Reading a Nanobody Interface on a Mycobacterial DUF402 Domain

The most distinctive residue of this site is an arginine in a loop of the target, a positive charge with aromatic and aliphatic side chains close by. The target is a DUF402 domain-containing protein from an unclassified *Mycobacterium*, and the binder is a nanobody. Both chains are numbered sequentially from their first residue, not by an antibody scheme.

Target sequence: MEPWGLYMARPTPGRAQFHYLESWLLPSLNLRASVFHFNPGFEREQDFYLDIGSYTPGPHRWTAEDHYLDLVVRSGIGAELCDVDELLTAVRHNLITPEVGERAVQTAVSTVDGLARHGYDLHRWLAGNGMVLTWQT

Starting binder sequence: QVQLVESGGGLVQPRGSLRLSCAASGFPHRILMASWYRQAPGKEREMVSTILFAGNSTNYSDSVKGRFTISRDNAKNTVYLHMNSLKPEDTAVYYCNAFDYDRDPWGQGTQVTVSS

Predicted starting complex, target first:
């Protein structure tokens, strides 16, 4: 655990698609950055998966709140924003407030801007902010 | 507590159709991925179909491609498997699985039997 984030990892036995998952929770950025260790035949054009949400530190466990937007990052290539329709539906059905929805969009824009300014290199962008992500790969 | 409940299984004739449902409850946030697996007697559990909720990307095993369709209903927090052109080889217990980072829960399964 770092002052700026929490590292989590676990195996996923019995799952066909991937066998190990690593994540960093980044509360100041409202992001969860994940690496999925895909099994042969299930590889994707995805180096990092970013969830937008609220991540709250706690003494024994962190709590997470999903804000529906996601980014699929391909290092050096780009970032694809996903699930805008899910966010709009969630706001429409009062699953989240319009204010939380607005903040999710602001986070998505800031994240894409930060990645784009650093050549879509997640580690370079975050290290510039003092967040050095390490992975057990 | 997080729970998945499968339903819609049963006995069906060859070339028949069934729709399986997987109702999810107790998840604190959105499910990222859902899958259907099946296990025939004496065989290992195998993946049938997967849906990634980000982008609604779907995958199918070769044995069901073109006959089965996975879909979801976000409002009901439910995932479906639409099974068409059923064959005796599709006879198995069908299991739903979901993923939300912290958990990897499985349902108890629903039996599908295809017989003439």

That arginine is the target's R15. In the starting model, D104 in the binder's CDR3 formed a salt bridge with it, and the neighbouring F99 lay against R15, F18, L21 and F36 of the target. Y101, also in CDR3, reached the target's L21, R32, F36 and D51. At another part of the site, the binder's R30 in CDR1 paired with the target's acidic D66, D70 and D83. The structures and the direction of every change in binding were computed, and no experiment has confirmed them.

Each variant below was compared with the best design so far, which at the outset was the starting binder.

1. The first variant was H29Y/S35H, two CDR1 substitutions. H29 packed against the target's A64, and S35 hydrogen-bonded to the target's Q17. Scored H29Y/S35H. Verdict: a large predicted loss, so the starting binder was kept. Neither new side chain could be placed reliably in the model, so the contacts do not say which substitution did the harm.

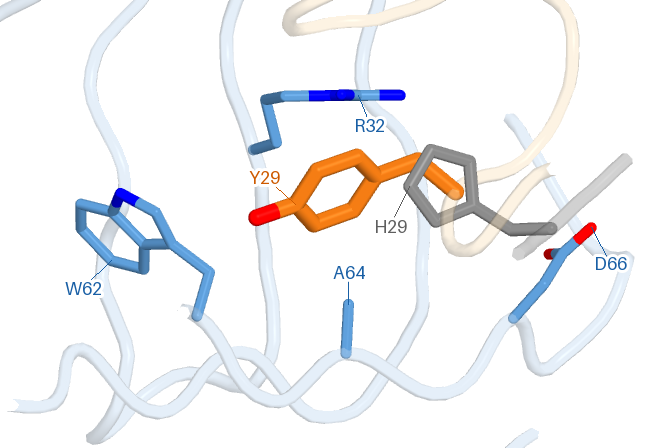
H29Y on the binder, with the old side chain in gray, the new one in orange and the target's R32, W62, A64 and D66 in blue. Throughout, dashed lines are the polar contacts of just the one model drawn; a bond that most other predictions lack is treated as absent in the text.

2. P28T changed a CDR1 residue that had no steady contact with the target. With P28T in place, the binder appeared in the model to match the best design so far, which stayed unchanged. T28 made only slight contact with the target's A64. Elsewhere, binder N59 gained packing on the target's F42, while binder G55 lost a backbone hydrogen bond to D83. A small change at the margin of the interface probably had little to act on.

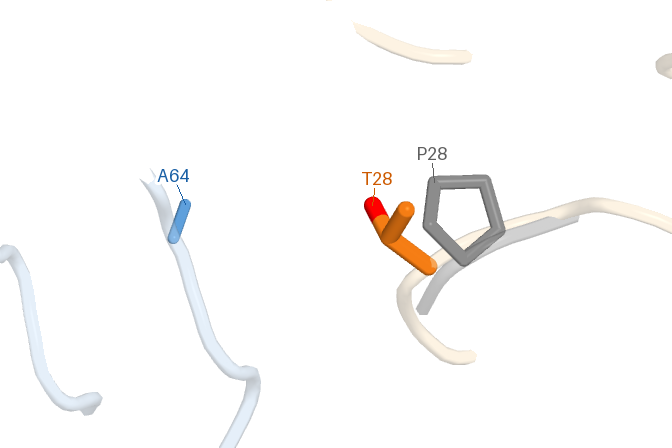
P28T on the binder, beside the target's A64.

3. H29F/D104E changed two loops at once. H29 packed on the target's A64, and D104 made the salt bridge with the target's R15. Introduced into the binder, H29F/D104E gave a predicted affinity that was compromised, and the starting binder was kept. Neither new residue had a dependable pose. Glutamate carries the same charge as aspartate, so lost charge is not an obvious cause, and the contacts leave the result unexplained.

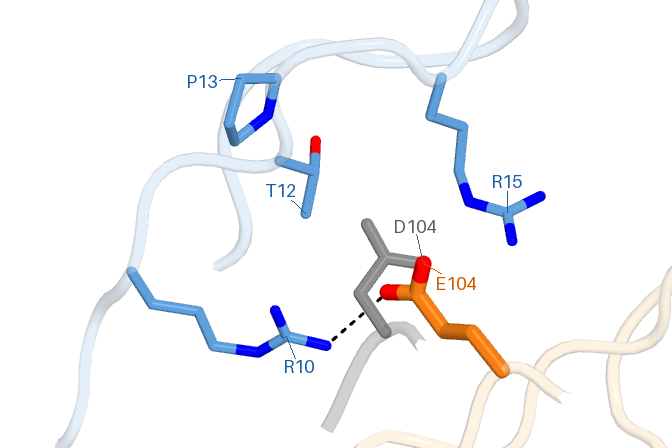
D104E on the binder, near the target's R10, T12, P13 and R15.

4. L32W/L52F enlarged one side chain in CDR1 and one in CDR2. L32 only grazed the target's Y49 and D51, while L52 packed on the target's R44. As a variant of the best design so far, L32W/L52F was predicted to be an equally effective binder of the target, and it was not carried forward. W32 packed on F18, F36 and Y49 and hydrogen-bonded to Y49, and F52 stayed on R44. The binder's G55 and A98 each lost a backbone hydrogen bond, to D83 and R15, which may have offset the added aromatic contact.

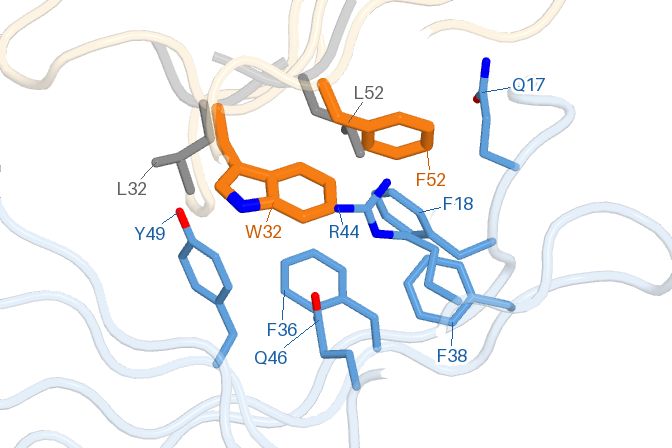
L32W and L52F on the binder, with the target's Q17, F18, F36, F38, R44, Q46 and Y49.

5. N59Y/Y101N paired a CDR2 substitution with one in CDR3. N59 lightly touched the target's F42. Y101 packed on L21, R32, F36 and D51, hydrogen-bonded to D51, and made a backbone hydrogen bond to R10. Scored N59Y/Y101N. Verdict: a large predicted loss, and the best design so far stood. No trustworthy placement emerged for either residue. Asparagine has no aromatic ring to cover L21 and F36, a plausible contributor, though N59Y was changed too.

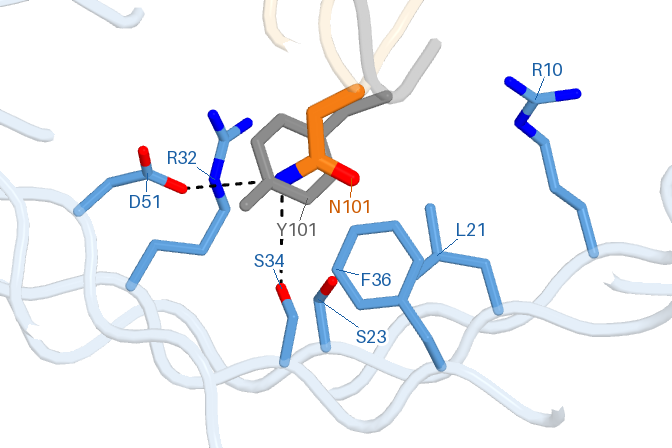
Y101N on the binder, near the target's R10, L21, S23, R32, S34, F36 and D51.

6. F99W/Y101R altered two CDR3 aromatics. F99 packed on the target's R15, F18, L21 and F36, and Y101 held the contacts just described. With F99W/Y101R in place, the binder appeared in the model to underperform the best design so far by a wide margin, and it was set aside. The model gave no firm position for either side chain. Y101R also removed the ring and brought positive charge near the target's R10 and R32, which may have been unfavorable. The effect of F99W cannot be separated.

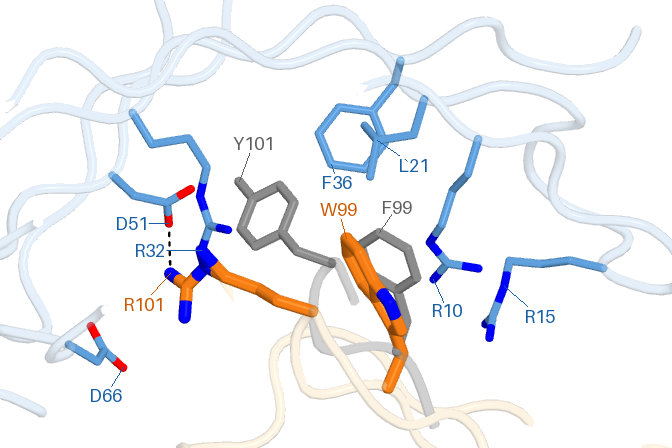
F99W and Y101R on the binder, with the target's R10, R15, L21, R32, F36, D51 and D66.

7. S35Q/F99M changed the CDR1 serine that hydrogen-bonded to the target's Q17 and the CDR3 phenylalanine that packed on R15, F18, L21 and F36. Introduced into the binder, S35Q/F99M gave a predicted affinity that was conserved, and the starting binder remained the reference. Q35 hydrogen-bonded to R15 instead, M99 packed on T12, R15 and F18, and the whole pose shifted. Methionine is also apolar, which may explain why part of the packing survived.

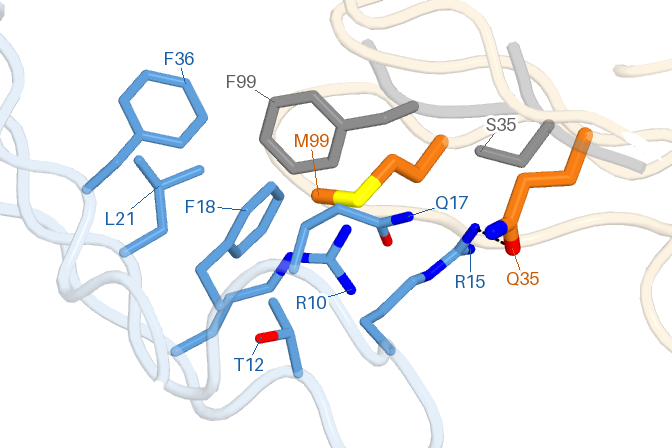
S35Q and F99M on the binder, with the target's R10, T12, R15, Q17, F18, L21 and F36.

8. D102E/D104S altered two CDR3 acids. D102 made slight contact with the target's M8 and R10, and D104 formed the salt bridge with R15. As a variant of the best design so far, D102E/D104S was predicted to be a much weaker binder of the target, and it was dropped. Neither residue settled into a credible pose. Serine has no charge with which to pair with R15, a likely part of the loss, but D102E came with it.

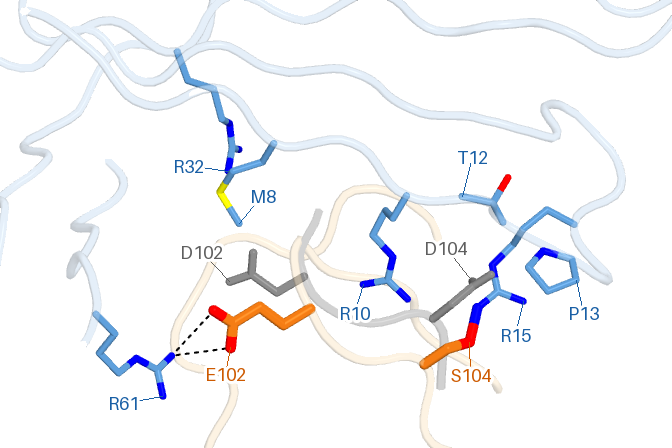
D102E and D104S on the binder, near the target's M8, R10, T12, P13, R15, R32 and R61.

9. M33L/D102V joined CDR1 to CDR3. M33 packed on the target's Q17 and F18, and D102 lightly touched M8 and R10. Scored M33L/D102V. Verdict: a predicted loss, and the best design so far was unchanged. Without a reliable pose for either new residue, the contacts offer no explanation.

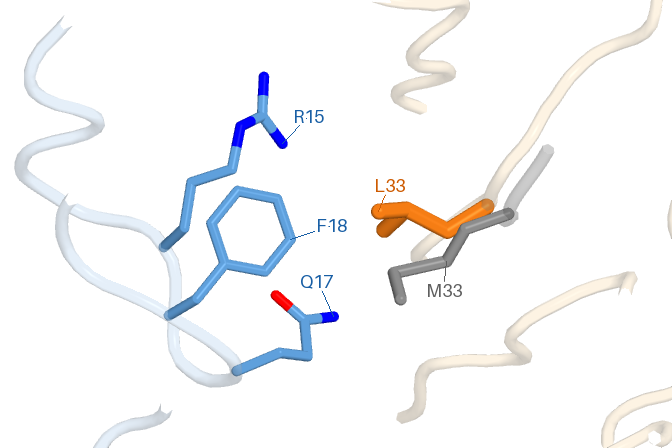
M33L on the binder, beside the target's R15, Q17 and F18.

10. L32T/D102E involved two residues with only slight contacts, L32 with the target's Y49 and D51, and D102 with M8 and R10. With L32T/D102E in place, the binder appeared in the model to fall far behind the best design so far, which was retained. Both new side chains were left without a convincing position. So large a drop from such lightly engaged residues is not explained by the contacts.

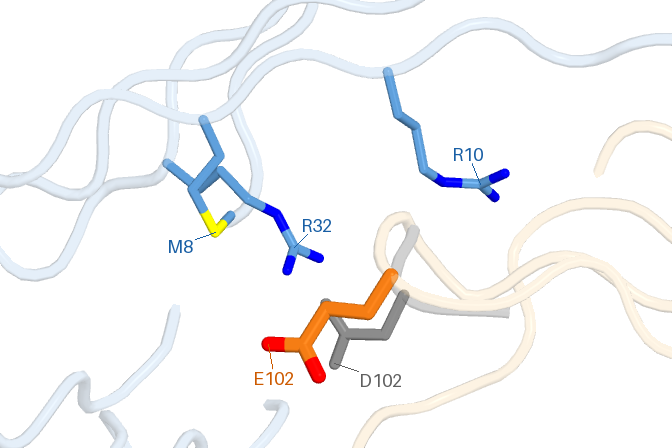
D102E on the binder, near the target's M8, R10 and R32.

11. A98D/D102E stayed within CDR3. A98 made a backbone hydrogen bond to the target's R15, and D102 touched M8 and R10 slightly. Introduced into the binder, A98D/D102E gave a predicted affinity that was severely compromised, and the starting binder was kept. An added acid near R15 might have looked favorable on charge alone, yet no confident placement was found for either residue, and the cause stays open.

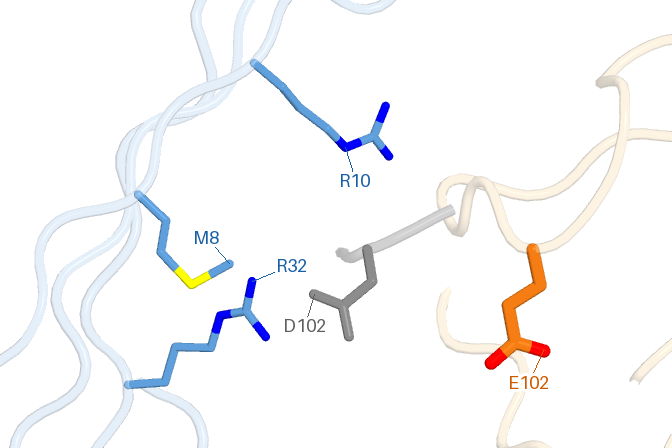
D102E on the binder, laid onto the earlier design's pose, with the target's M8, R10 and R32.

12. L52F was tested alone in CDR2, where L52 packed on the target's R44. As a variant of the best design so far, L52F was predicted to be a stronger binder of the target, and it became the new best design. F52 packed on Q17, F38 and R44. The binder's L32 now packed on Y49, M33 on R15 and A54 on C82, although G55 lost its backbone hydrogen bond to D83. The larger aromatic side chain probably covered more of the target's surface.

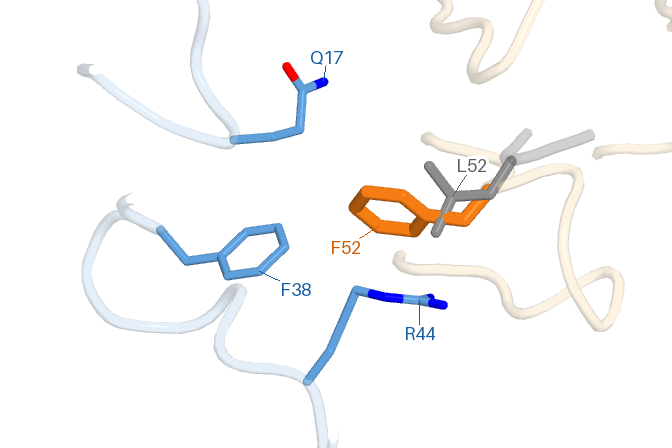
L52F on the binder, with the target's Q17, F38 and R44.

13. G55L/D100T was built on the L52F design. G55, in CDR2, only brushed the target's C82, and D100, in CDR3, had no steady contact. Scored G55L/D100T. Verdict: a predicted gain, and both substitutions were carried forward. L55 packed on V72, E80 and C82, and T100 made a backbone hydrogen bond to R10. Glycine has no side chain to pack, so leucine's apolar bulk probably helped, but the share due to D100T is unknown.

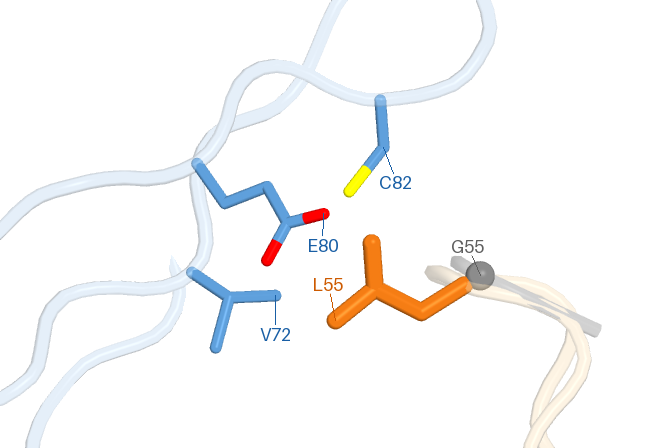
G55L on the binder, beside the target's V72, E80 and C82.

14. S35L/D104E changed the serine bonded to the target's Q17 and the aspartate that, in this design, formed salt bridges with both R10 and R15. With S35L/D104E in place, the binder appeared in the model to underperform the best design so far, which was kept. E104 preserved both salt bridges. L35 only skimmed R15 and Q17, and binder T50 also lost its hydrogen bond to Q17. Leucine's side chain cannot hydrogen-bond, which probably contributed to the loss.

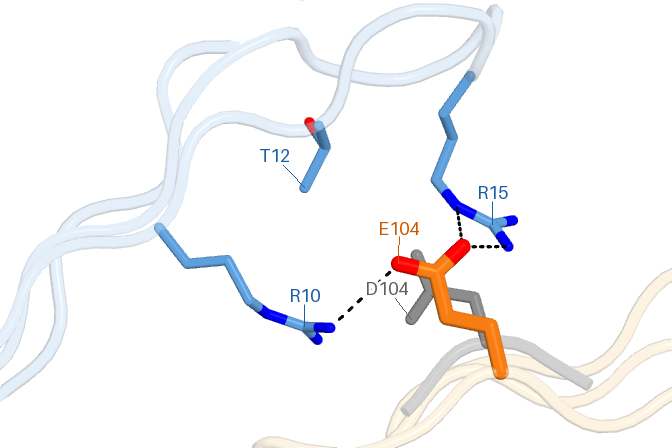
D104E on the binder, near the target's R10, T12 and R15.

15. Y101P was a single CDR3 substitution. Y101 packed on the target's L21, R32 and D51, hydrogen-bonded to S34 and D51, and made a backbone hydrogen bond to R10. Introduced into the binder, Y101P gave a predicted affinity that was severely compromised, and the best design so far stayed in place. P101 kept the backbone hydrogen bond and packed on R32 alone. Proline has neither tyrosine's aromatic ring nor its hydroxyl, and losing them probably accounts for much of the drop.

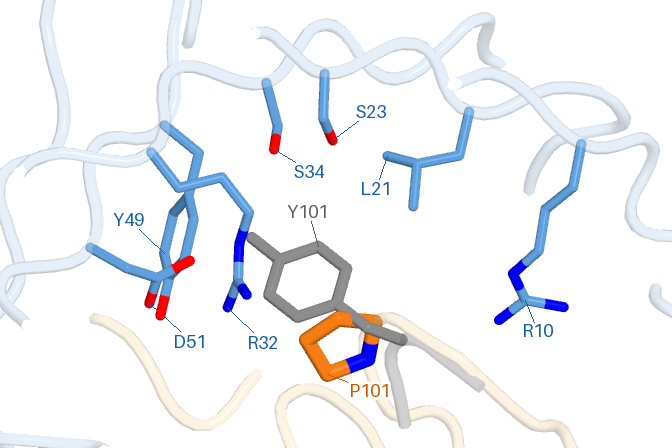
Y101P on the binder, with the target's R10, L21, S23, R32, S34, Y49 and D51.

16. R103L/D104E changed adjacent CDR3 residues. R103 lightly touched the target's R10, and D104 bridged R10 and R15. As a variant of the best design so far, R103L/D104E was predicted to be a stronger binder of the target, and both substitutions were adopted. L103 had no steady contact, while E104 kept both salt bridges. Removing a positive charge near R10 may have relieved repulsion, though the two changes were not separated. Some contacts were lost, including the T100 backbone hydrogen bond to R10.

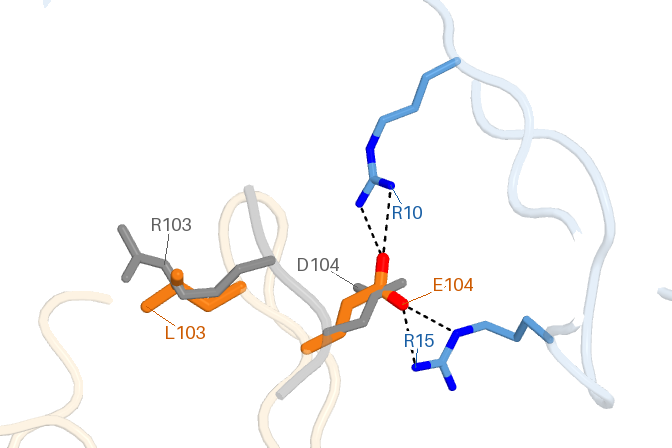
R103L and D104E on the binder, near the target's R10 and R15.

17. M33L/S35I changed two CDR1 residues. M33 packed on the target's R15, Q17 and F18, and S35 hydrogen-bonded to Q17. Scored M33L/S35I. Verdict: a predicted loss, and the best design so far was retained. L33 packed only on F18, and I35 packed on Q17 without the hydrogen bond. Binder Y37 and T50 also lost hydrogen bonds to Q17. Putting an apolar side chain beside a polar glutamine probably suited this spot poorly, although M33L may share the blame.

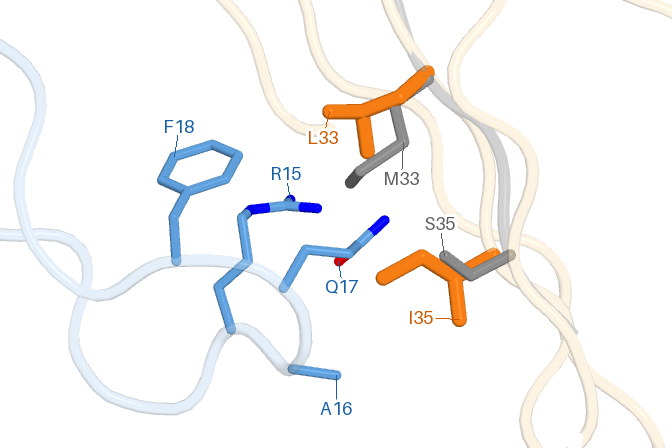
M33L and S35I on the binder, with the target's R15, A16, Q17 and F18.

18. R30Y/F99D changed CDR1 and CDR3. R30 formed salt bridges with the target's D51, D66, D70, D83 and E86, and F99 packed on R15, F18, L21 and F36. With R30Y/F99D in place, the binder appeared in the model to be far weaker than the best design so far, which stood. Y30 kept packing and hydrogen bonds at D66 and D70 but no salt bridge. D99 gained salt bridges with R10 and R15 but lost the packing on F18, L21 and F36. Either loss could be responsible, and the two were not tested apart.

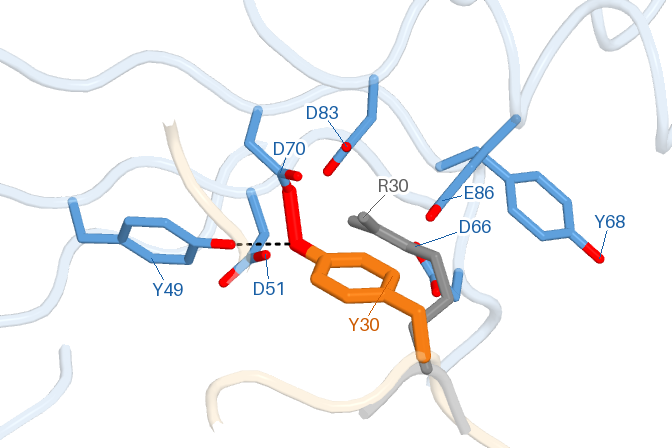
R30Y on the binder, among the target's Y49, D51, D66, Y68, D70, D83 and E86.

The overall best was therefore the variant from paragraph 16, which carried L52F, G55L, D100T, R103L and D104E relative to the starting binder. It was predicted to bind far better than the start, but whether it binds at all is unknown.

Final binder sequence: QVQLVESGGGLVQPRGSLRLSCAASGFPHRILMASWYRQAPGKEREMVSTIFFALNSTNYSDSVKGRFTISRDNAKNTVYLHMNSLKPEDTAVYYCNAFTYDLEPWGQGTQVTVSS

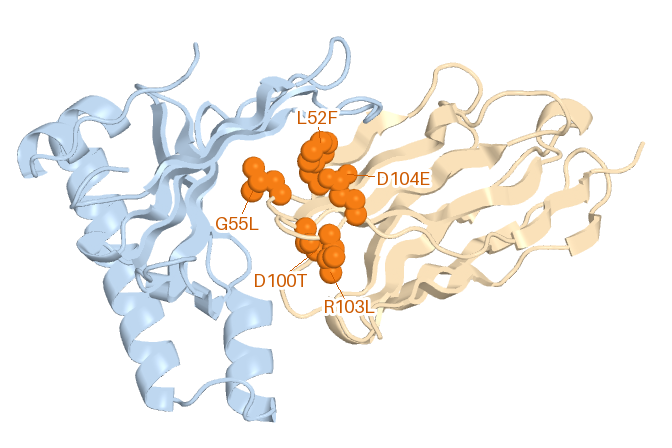
The whole final complex, with the target in pale blue, the binder in pale orange and the side chains that differ from the start as orange spheres.

What does this target want from a binder? The predictions favor an aromatic residue with a hydroxyl at binder position 101, where tyrosine serves the target's L21, R32, S34 and D51. Asparagine, arginine and proline all came with large predicted losses, and proline was tested alone. At position 52 they favor phenylalanine, which reached the target's Q17, F38 and R44 and was also isolated. Leucine at position 55 suits the patch around V72 and C82, though it arrived together with D100T.

Charge matters at two places. At position 104 an acid fits opposite the target's R10 and R15. Glutamate kept both salt bridges in the later designs, but its results varied with its partner substitutions, so it cannot be called better than aspartate. At position 30, arginine answers the target's cluster of acids, and its one replacement, tested only alongside F99D, was predicted to be much worse.

Position 99 seems to call for an apolar side chain against F18. Methionine, paired with S35Q, held level, while aspartate, paired with R30Y, did not. Tryptophan there was never judged apart from Y101R. At position 35, a side chain able to hydrogen-bond looks preferable to leucine or isoleucine, although histidine also came with a loss, and every test there included a second change.

The predictions advise against giving up the ring at 101 or the acid at 104. They also advise caution at 102, where every substitution tried came with a predicted loss, always in company and never with a clear structural reason.